The target was a bacterial putative restriction endonuclease domain-containing protein.

Target sequence: MAAVILNLDTVNLSDEQFYRLCQVNPDWQLERNVQGELIVMPPVGGISGNREADFIIDLGIWNRQTRLGKVFSSATIFRLPKGGDRAPDAAWVSLTRWQALSREEQEKFPPICPDFVIELRSRSDSLPEIQAKMQEYLHSGLRLGWLVNPQQQQVEIYRPQQSVEIMELPANLNGEDVLPGFSLFISIFE

Starting minibinder sequence: HKRTYAELEREARKFRRLADSLTGELRENRRNTGSRQQNRNIEKAIAKTRRHLAAKEEAVRRF

Structure prediction before any mutation:
């Protein structure tokens, strides 16, 4: 099932109203884009769920060794400073930035953009919509982002103030200055 | 792939909860606005939400 988009950009749904909607609808993953559209995400399929889990494991192993930040799963909604409430498939926030949040902010939708995200395209996902999501992260302060596209056997790499880099799979991806010493090999998807 | 009746009914129930809760929040905004344009926009959003719900409920009825 593809995402359902409800155009609410002209009706000013508040942050508290959005939070309430999420709390009373636990069976749905809800997001808001920068235009204020409510996005009802479908459940993740088994193949995509496994791929997301593997990304979290690899990122988590690196983070457990370095202790430089916090890793977040696809269940986490971030309230982006420049607009949007988004749940990346994997995310990392530096420890300093995480610790600067109040306990309440950490317990609700953290009002920050991650330093690093991974978005995994599923077969039902619109590529332009995920690419717009990546641009929203950049606008809110993302330092490094990977859009993994199994359908086209590519990864798009997003960096502030740079054009998007496209790498064909198989590829070795580097965490750069954002995730020092992190690398991830991504093979061709079957 | 054929969907089962139980799958369709479950999706419709989940979406009905979402549609009802969203409609409630939007009606709250309508009561609080002084703008005719905002009222029309809110009414459009409610109508769109209800059309999505109706489509899911119709899928159950046709099963």
């Amino acid at each position: 099932m593809a995402a359902v988009i409800l155009n609410l950009d002209t009706v000013n749904l508040s942050d508290e109203q959005f939070y309430r909607l999420c709390q009373v609808n636990p069976d749905w993953q809800l997001e808001r884009n920068v235009q204020g559209e409510l996005i009802v995400m479908p459940p993740v399929g088994g193949i995509s769920g496994n791929r997301e889990a593997d990304f979290i494991i690899d990122l988590g192993i690196w983070n457990r060794q370095t202790r430089l930040g916090k890793v977040f799963s696809s269940a986490t909604i971030f309230r982006l400073p420049k607009g949007g409430d988004r749940a990346p498939d994997a995310a990392w926030v530096s420890l300093t930035r995480w610790q600067a949040l109040s306990r309440e902010e950490q317990e609700k939708f953290p009002p920050i953009c991650p330093d690093f995200v991974i978005e995994l395209r599923s077969r039902s996902d619109s590529l332009p919509e995920i690419q717009a999501k990546m641009q929203e992260y950049l606008h809110s302060g993302l330092r490094l982002g990977w859009l993994v596209n199994p359908q086209q056997q590519q990864v798009e790499i997003y960096r502030p103030q740079q054009s998007v880099e496209i790498m064909e799979l198989p590829a070795n991806l580097n965490g750069e200055d954002v995730l020092p010493g992190f690398s991830l090999f991504i093979s061709i998807f079957e | 792939h054929k969907r089962t009746y139980a799958e369709l009914e479950r999706e419709a129930r989940k979406f009905r909860r979402l549609a009802d809760s969203l409609t409630g929040e939007l009606r709250e905004n309508r009561r609080n606005t002084g703008s005719r344009q905002q009222n029309r926009n809110i009414e459009k959003a409610i109508a769109k939400t209800r059309r999505h719900l109706a489509a899911k409920e119709e899928a159950v009825r046709r099963f």

All structures and outcomes described here were computed predictions, and none was measured experimentally.

## Candidate 1: S21M

Versus the starting design, which served as the first baseline, S21M was predicted to bind far worse. In helix 1 of the binder, S21 had hydrogen-bonded to target N25, whereas the methionine variant could not be placed reliably on the target. The site may need a small hydroxyl-bearing side chain. The edit was dropped.

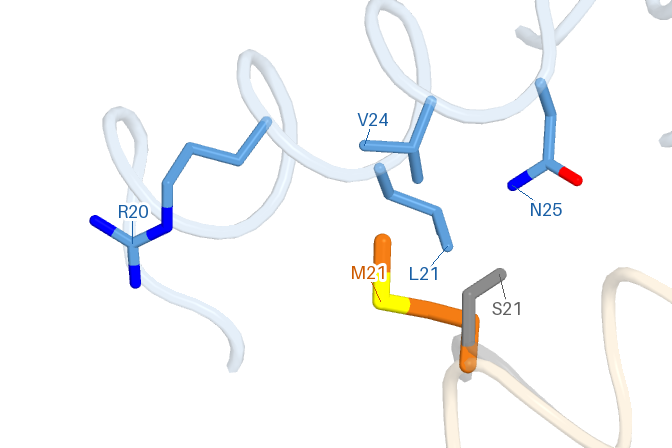
S21M is shown with the old side chain in gray, the new one in orange, and target R20, L21, V24 and N25 in blue. Only one of the repeated predictions is pictured each time, with dashes for its possible hydrogen bonds; a bond that most other predictions lack is treated as absent in the text.

## Candidate 2: K48Q

With K48Q, the binder was expected to bind much less tightly. Both lysine and glutamine at this helix 2 position rested against target L6, but the pose shifted and binder L18 lost its packing with target L30 and V40. That loss also occurred in harmless variants, so the contacts did not fully explain the decline. K48 was retained.

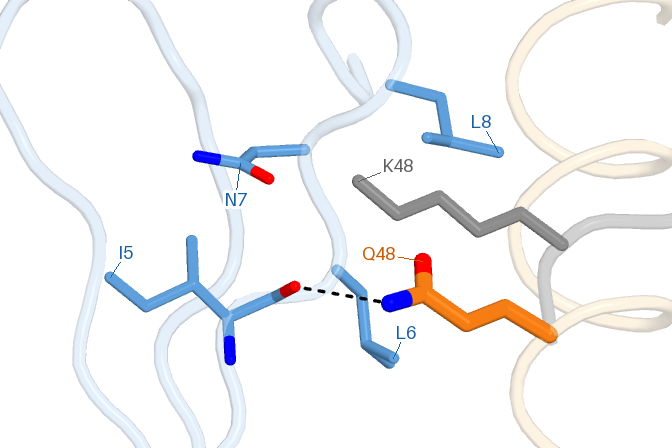
K48Q is shown with target I5, L6, N7 and L8.

## Candidate 3: Q38L

Engineered into the baseline, Q38L roughly preserved predicted binding. In helix 2, binder Q38 had hydrogen-bonded to the backbone of target T10, while leucine only grazed target V11, N12, L13 and Q17. Gains elsewhere, including binder I42 against target L13, may have offset the lost bond. The baseline was unchanged.

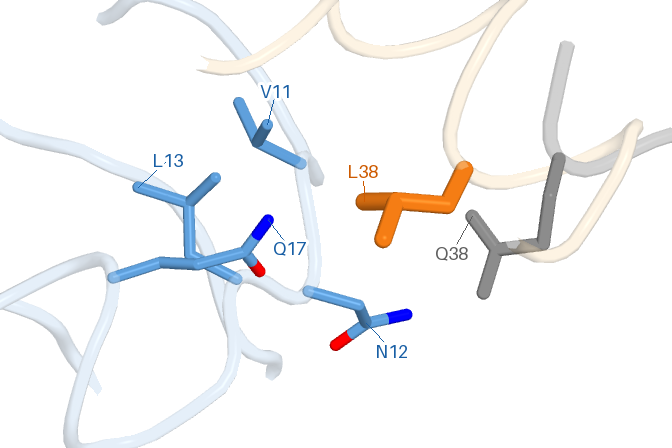
Q38L is shown with target V11, N12, L13 and Q17, with the old binder superposed on the new pose.

## Candidate 4: I42F

Following I42F, the modelled complex was about equally stable. Binder I42, in helix 2, had lain against target V11, and phenylalanine reached target L13 as well. This hydrophobic patch apparently had room for a ring without rewarding it, and the edit was not adopted.

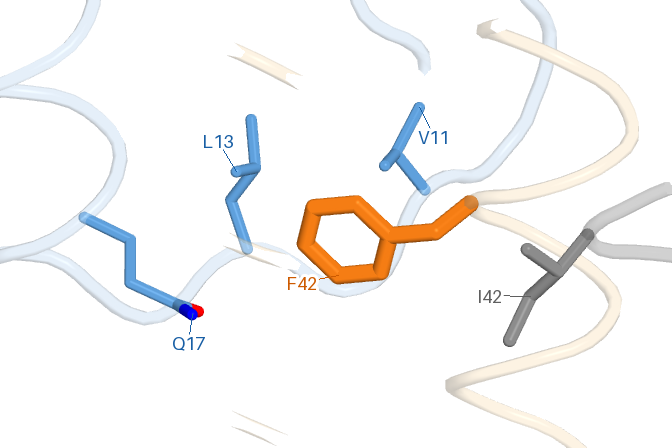
I42F is shown with target V11, L13 and Q17.

## Candidate 5: K14F

The binder with K14F was predicted to underperform the baseline by a wide margin. In helix 1, K14 had packed against target D27 and W28 and formed a backbone hydrogen bond to W28. Phenylalanine instead met target W28 and V40 in a shifted pose, separating binder F15 from target W28 and binder L18 from target N25. The rigid ring probably unseated its neighbours, and it was discarded.

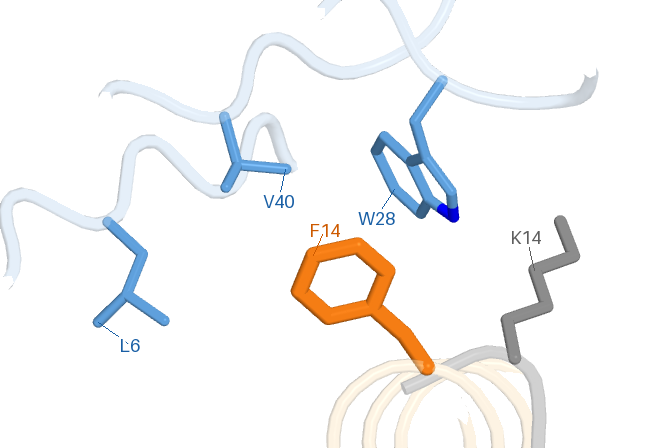
K14F is shown with target L6, W28 and V40, with the old binder superposed on the new pose.

## Candidate 6: K14L

With K14L introduced, the predicted affinity rose. Leucine kept the packing against target D27 and W28 and the backbone hydrogen bond. Elsewhere, binder F15 reached target L6 and binder Q38 bonded to target Q17 and the N12 backbone, although some other contacts lapsed. A medium-sized aliphatic side chain may cover the tryptophan better than charged lysine, without the displacement seen with phenylalanine. This candidate became the baseline.

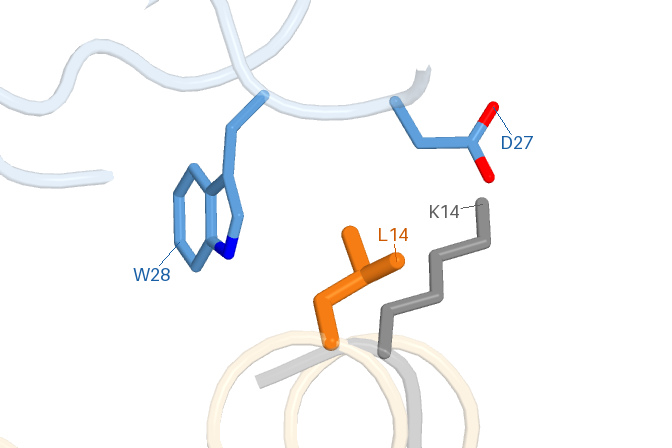
K14L is shown with target D27 and W28.

## Candidate 7: Q38L, K44A, K48E

Versus the new baseline, the combination of Q38L, K44A and K48E was predicted to bind far worse. No dependable pose emerged for this helix 2 variant. Binder Q38 had bonded to target N12 and Q17, and binder K48 had bonded to the backbone of target N7 and touched L8, while binder K44 had no persistent partner. Lost hydrogen bonds or the more negative charge could have been responsible. The edits were dropped.

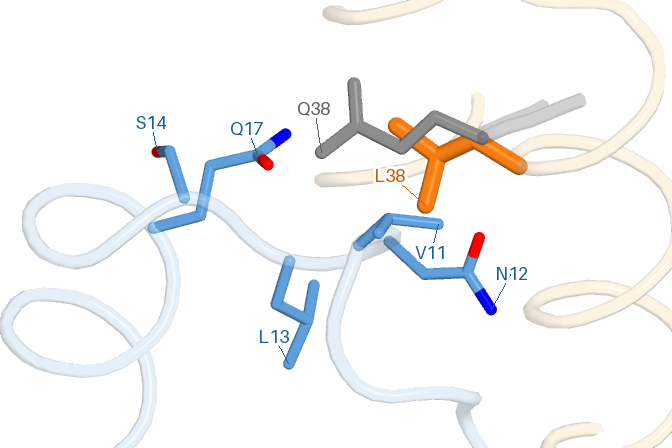
Q38L is shown with target V11, N12, L13, S14 and Q17.

## Candidate 8: R3P, L18K, I42V

With R3P, L18K and I42V, the binder was expected to bind much less tightly, and its position on the target became uncertain. Binder R3, in a loop, had engaged target M1, and binder I42 had covered target V11 and L13. Binder L18, in helix 1, had nestled among target L21, N25, W28 and V40. Burying a charge in that largely nonpolar site was a plausible cause, although L18K was not tested alone. The baseline stood.

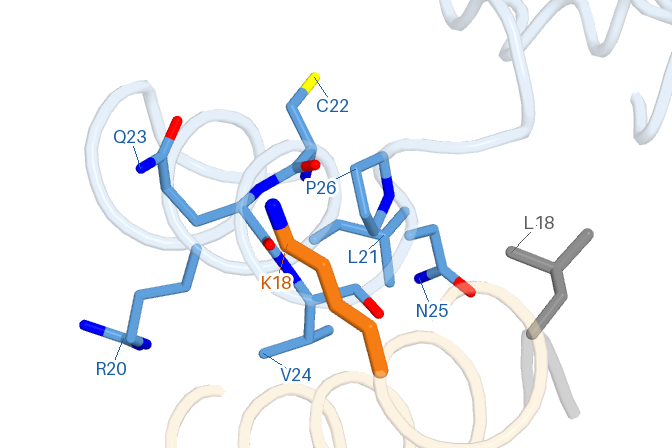
L18K is shown with target R20, L21, C22, Q23, V24, N25 and P26, with the variant superposed on the earlier design's pose.

## Candidate 9: K48L

Engineered into the baseline, K48L greatly loosened predicted binding. Lysine had hydrogen-bonded to the backbone of target N7 and leaned on target L8, whereas leucine made no lasting contact. Binder L18 also lost its packing with target N25. In this background, the reach and donor group of lysine seemed to matter, and it was kept.

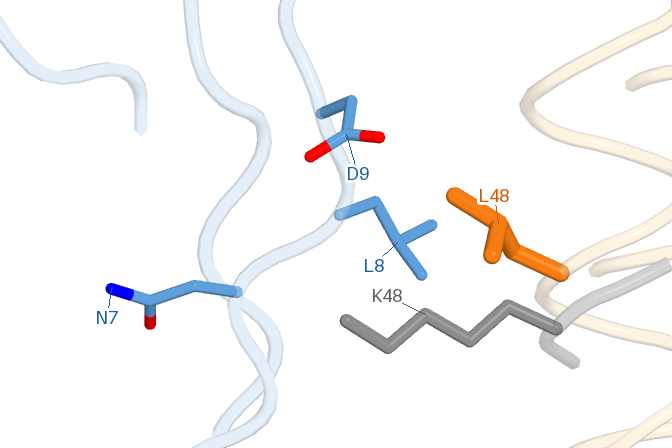
K48L is shown with target N7, L8 and D9.

## Candidate 10: L14V, R17A, L22I

Following L14V, R17A and L22I, all in helix 1, the modelled complex was less stable. Valine preserved the contacts with target D27 and W28, and isoleucine touched target L38 as well as L21. Alanine gave up the salt bridge from binder R17 to target D27 and merely brushed target N25. This was the most evident local loss, but the two β-branched residues, which suit helices less well than leucine, may also have contributed. None was carried forward.

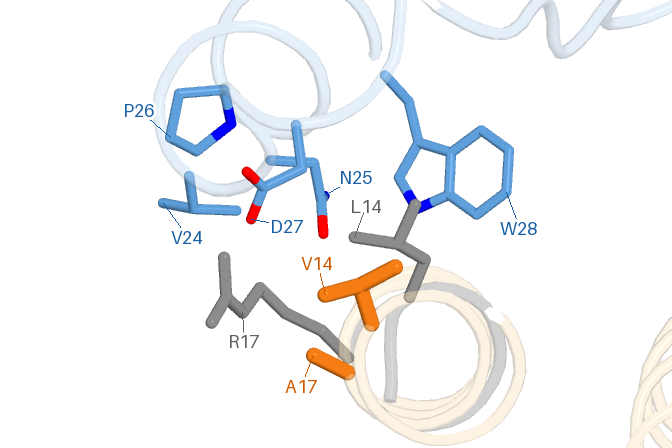
L14V and R17A are shown with target V24, N25, P26, D27 and W28.

## Candidate 11: R3M, A45K, K48E

The binder with R3M, A45K and K48E fell far short of the baseline in predicted binding and adopted a different pose. Methionine lost the hold that arginine had on target M1. In helix 2, binder A45 and K48 had both sat against target L8. Now K45 met target V11, N12 and Q17, and E48 met target T10 and V11. A long, charged residue may not have fitted where alanine had been, although the edits were not separated. The set was rejected.

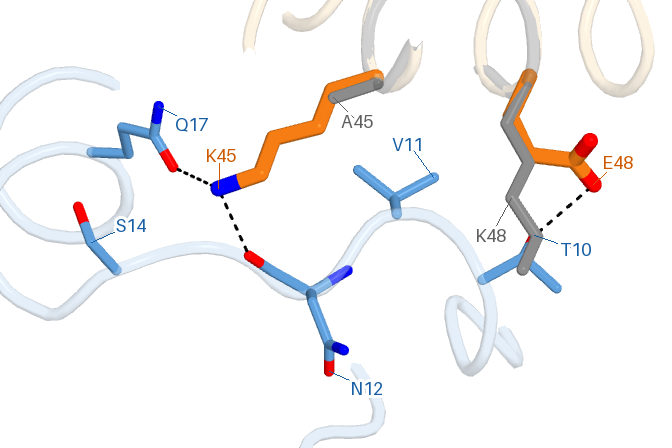
K48E and A45K are shown with target T10, V11, N12, S14 and Q17, with the old binder superposed on the new pose.

## Candidate 12: R30Y, Q38L, N39Q

With R30Y, Q38L and N39Q introduced, the predicted affinity rose sharply. Binder position 38 exchanged its hydrogen bonds to target N12 and Q17 for packing against target V11 and N12. Elsewhere, binder F15, L18 and L22 gained contacts with target V4, L30 and L8, respectively, while binder K48 lost its bond to target N7.

Binder positions 30 (helix 1) and 39 (helix 2) had no sustained contact before or after. Better hydrophobic seating may explain the gain, but Q38L alone had been neutral in the starting design, so no single edit could be credited. All three entered the baseline.

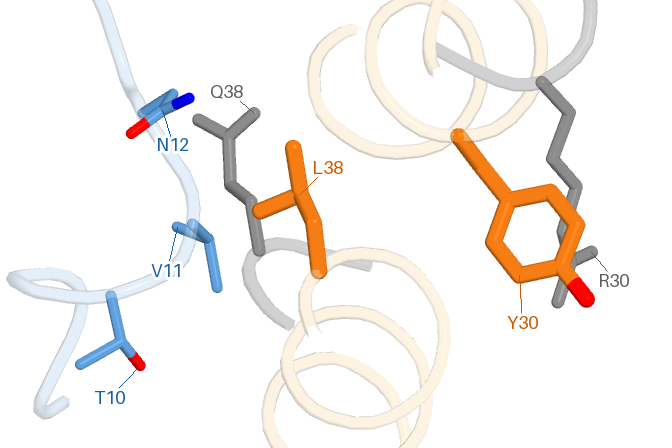
Q38L and R30Y are shown with target T10, V11 and N12, with the old binder superposed on the new pose.

## Candidate 13: E25I

Versus this baseline, E25I was predicted to bind about equally well. In helix 1, binder E25 had hydrogen-bonded to target Q17 and formed a salt bridge with target R20. Isoleucine packed against target Q17 and L21, while binder E28 took over both polar partners, which probably compensated. The edit was not adopted.

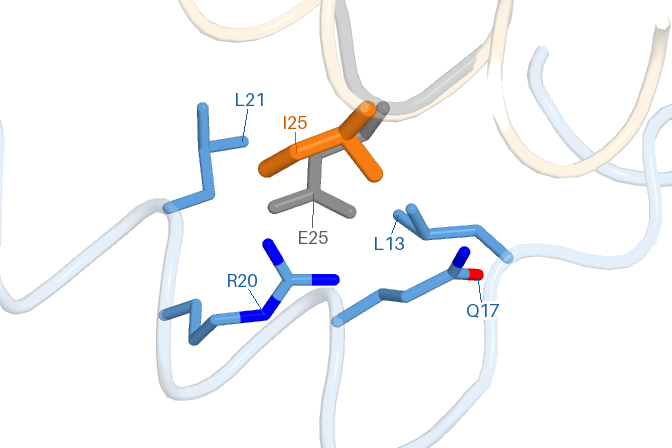
E25I is shown with target L13, Q17, R20 and L21.

## Candidate 14: F15L, L38Q, H52F

With F15L, L38Q and H52F, the binder was expected to bind less tightly. Binder position 15, in helix 1, kept target W28 but lost V4, and position 52, in helix 2, kept target V4 but lost L6. Binder Q38 bonded to the backbone of target T10 in place of leucine's packing against target V11 and N12. Thinner packing at any of these sites could explain the decline, and the baseline was retained.

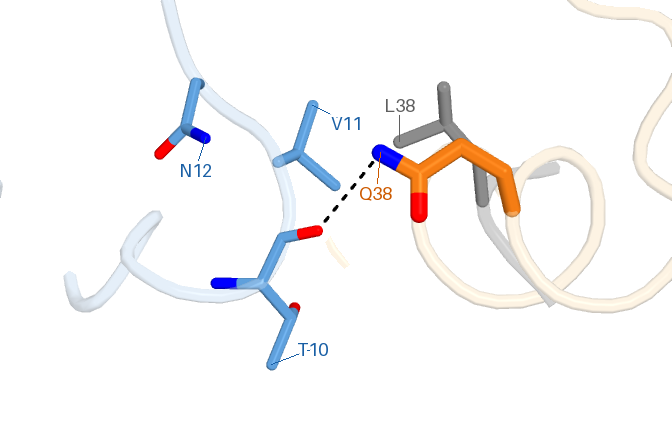
L38Q is shown with target T10, V11 and N12.

## Candidate 15: R17D, L22H, L38F

Engineered into the baseline, R17D, L22H and L38F severely weakened predicted binding, leaving no trustworthy pose. Binder R17 had bonded to the backbone of target V24, binder L22 had lain against target L8 and L21, and binder L38 against target V11 and N12. An acid near target D27, a polar ring among leucines and extra bulk at position 38 were all possible causes. The edits were discarded.

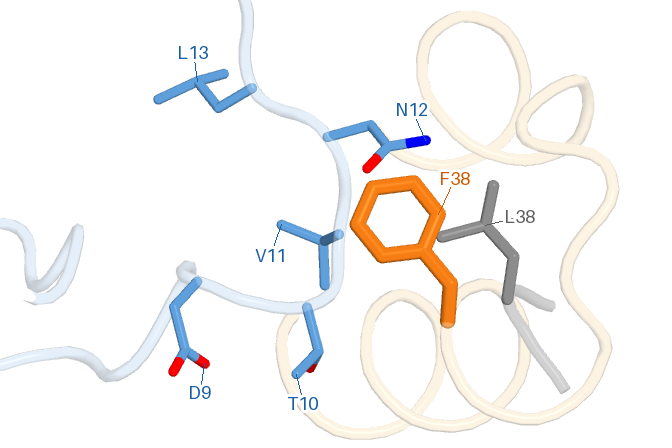
L38F is shown with target D9, T10, V11, N12 and L13, with the variant superposed on the earlier design's pose.

## Candidate 16: S21T, Q39R, K48L

Following S21T, Q39R and K48L, the modelled complex was about equally stable. Threonine kept the hydrogen bond to target N25 and added packing against target V24, while binder position 39 still had no regular partner. Binder L48 rested on target L6, where lysine had only skimmed target I5 and L6. K48L may have been tolerated here because the bond to target N7 was already gone, although compensation by the other edits was possible. The baseline was unchanged.

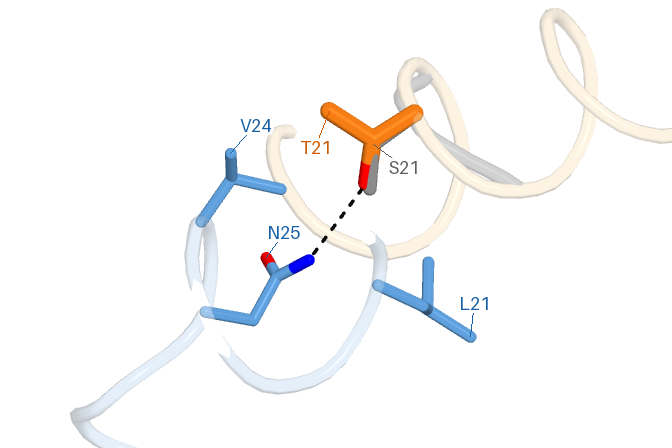
S21T is shown with target L21, V24 and N25.

## Final design

Candidate 12 was the best overall. It carried K14L, R30Y, Q38L and N39Q and was predicted to bind far better than the start, with a confidently modelled interface.

Final sequence: HKRTYAELEREARLFRRLADSLTGELRENYRNTGSRQLQRNIEKAIAKTRRHLAAKEEAVRRF

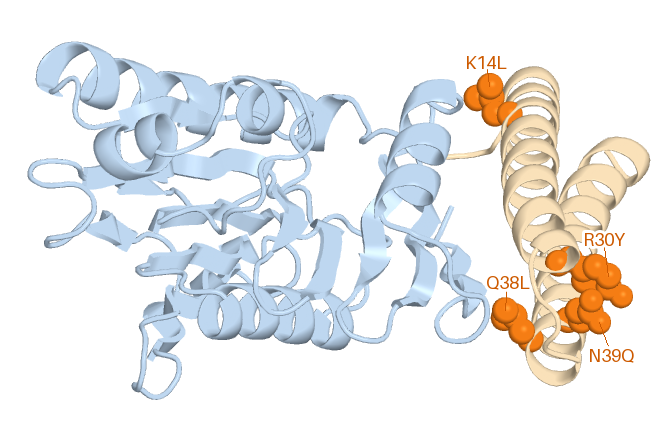
The whole final complex is shown with the target in pale blue, the binder in pale orange, and the side chains that differ from the start as orange spheres.

## What the predictions favored

The predictions favored a hydrophobic face on binder helix 1, with L14, F15, L18 and L22 covering target W28 and the nonpolar residues V4, L8, L21, L30 and V40. Single edits showed that leucine suited position 14 better than lysine or phenylalanine. Beside this face, position 21 suited a small hydroxyl-bearing residue directed at target N25, and either binder E25 or E28 could partner target Q17 and R20.

On helix 2, the favored design placed L38 and I42 against target V11, and H52 against target V4 and L6. Position 42 tolerated phenylalanine, while L38 was part of a gain only alongside Y30 and Q39.

The predictions disfavored phenylalanine at binder position 14, methionine at 21, and replacement of K48 in the earlier backgrounds. Combined edits suggested, less certainly, avoiding lysine at 18 or 45, histidine at 22, and loss of R17.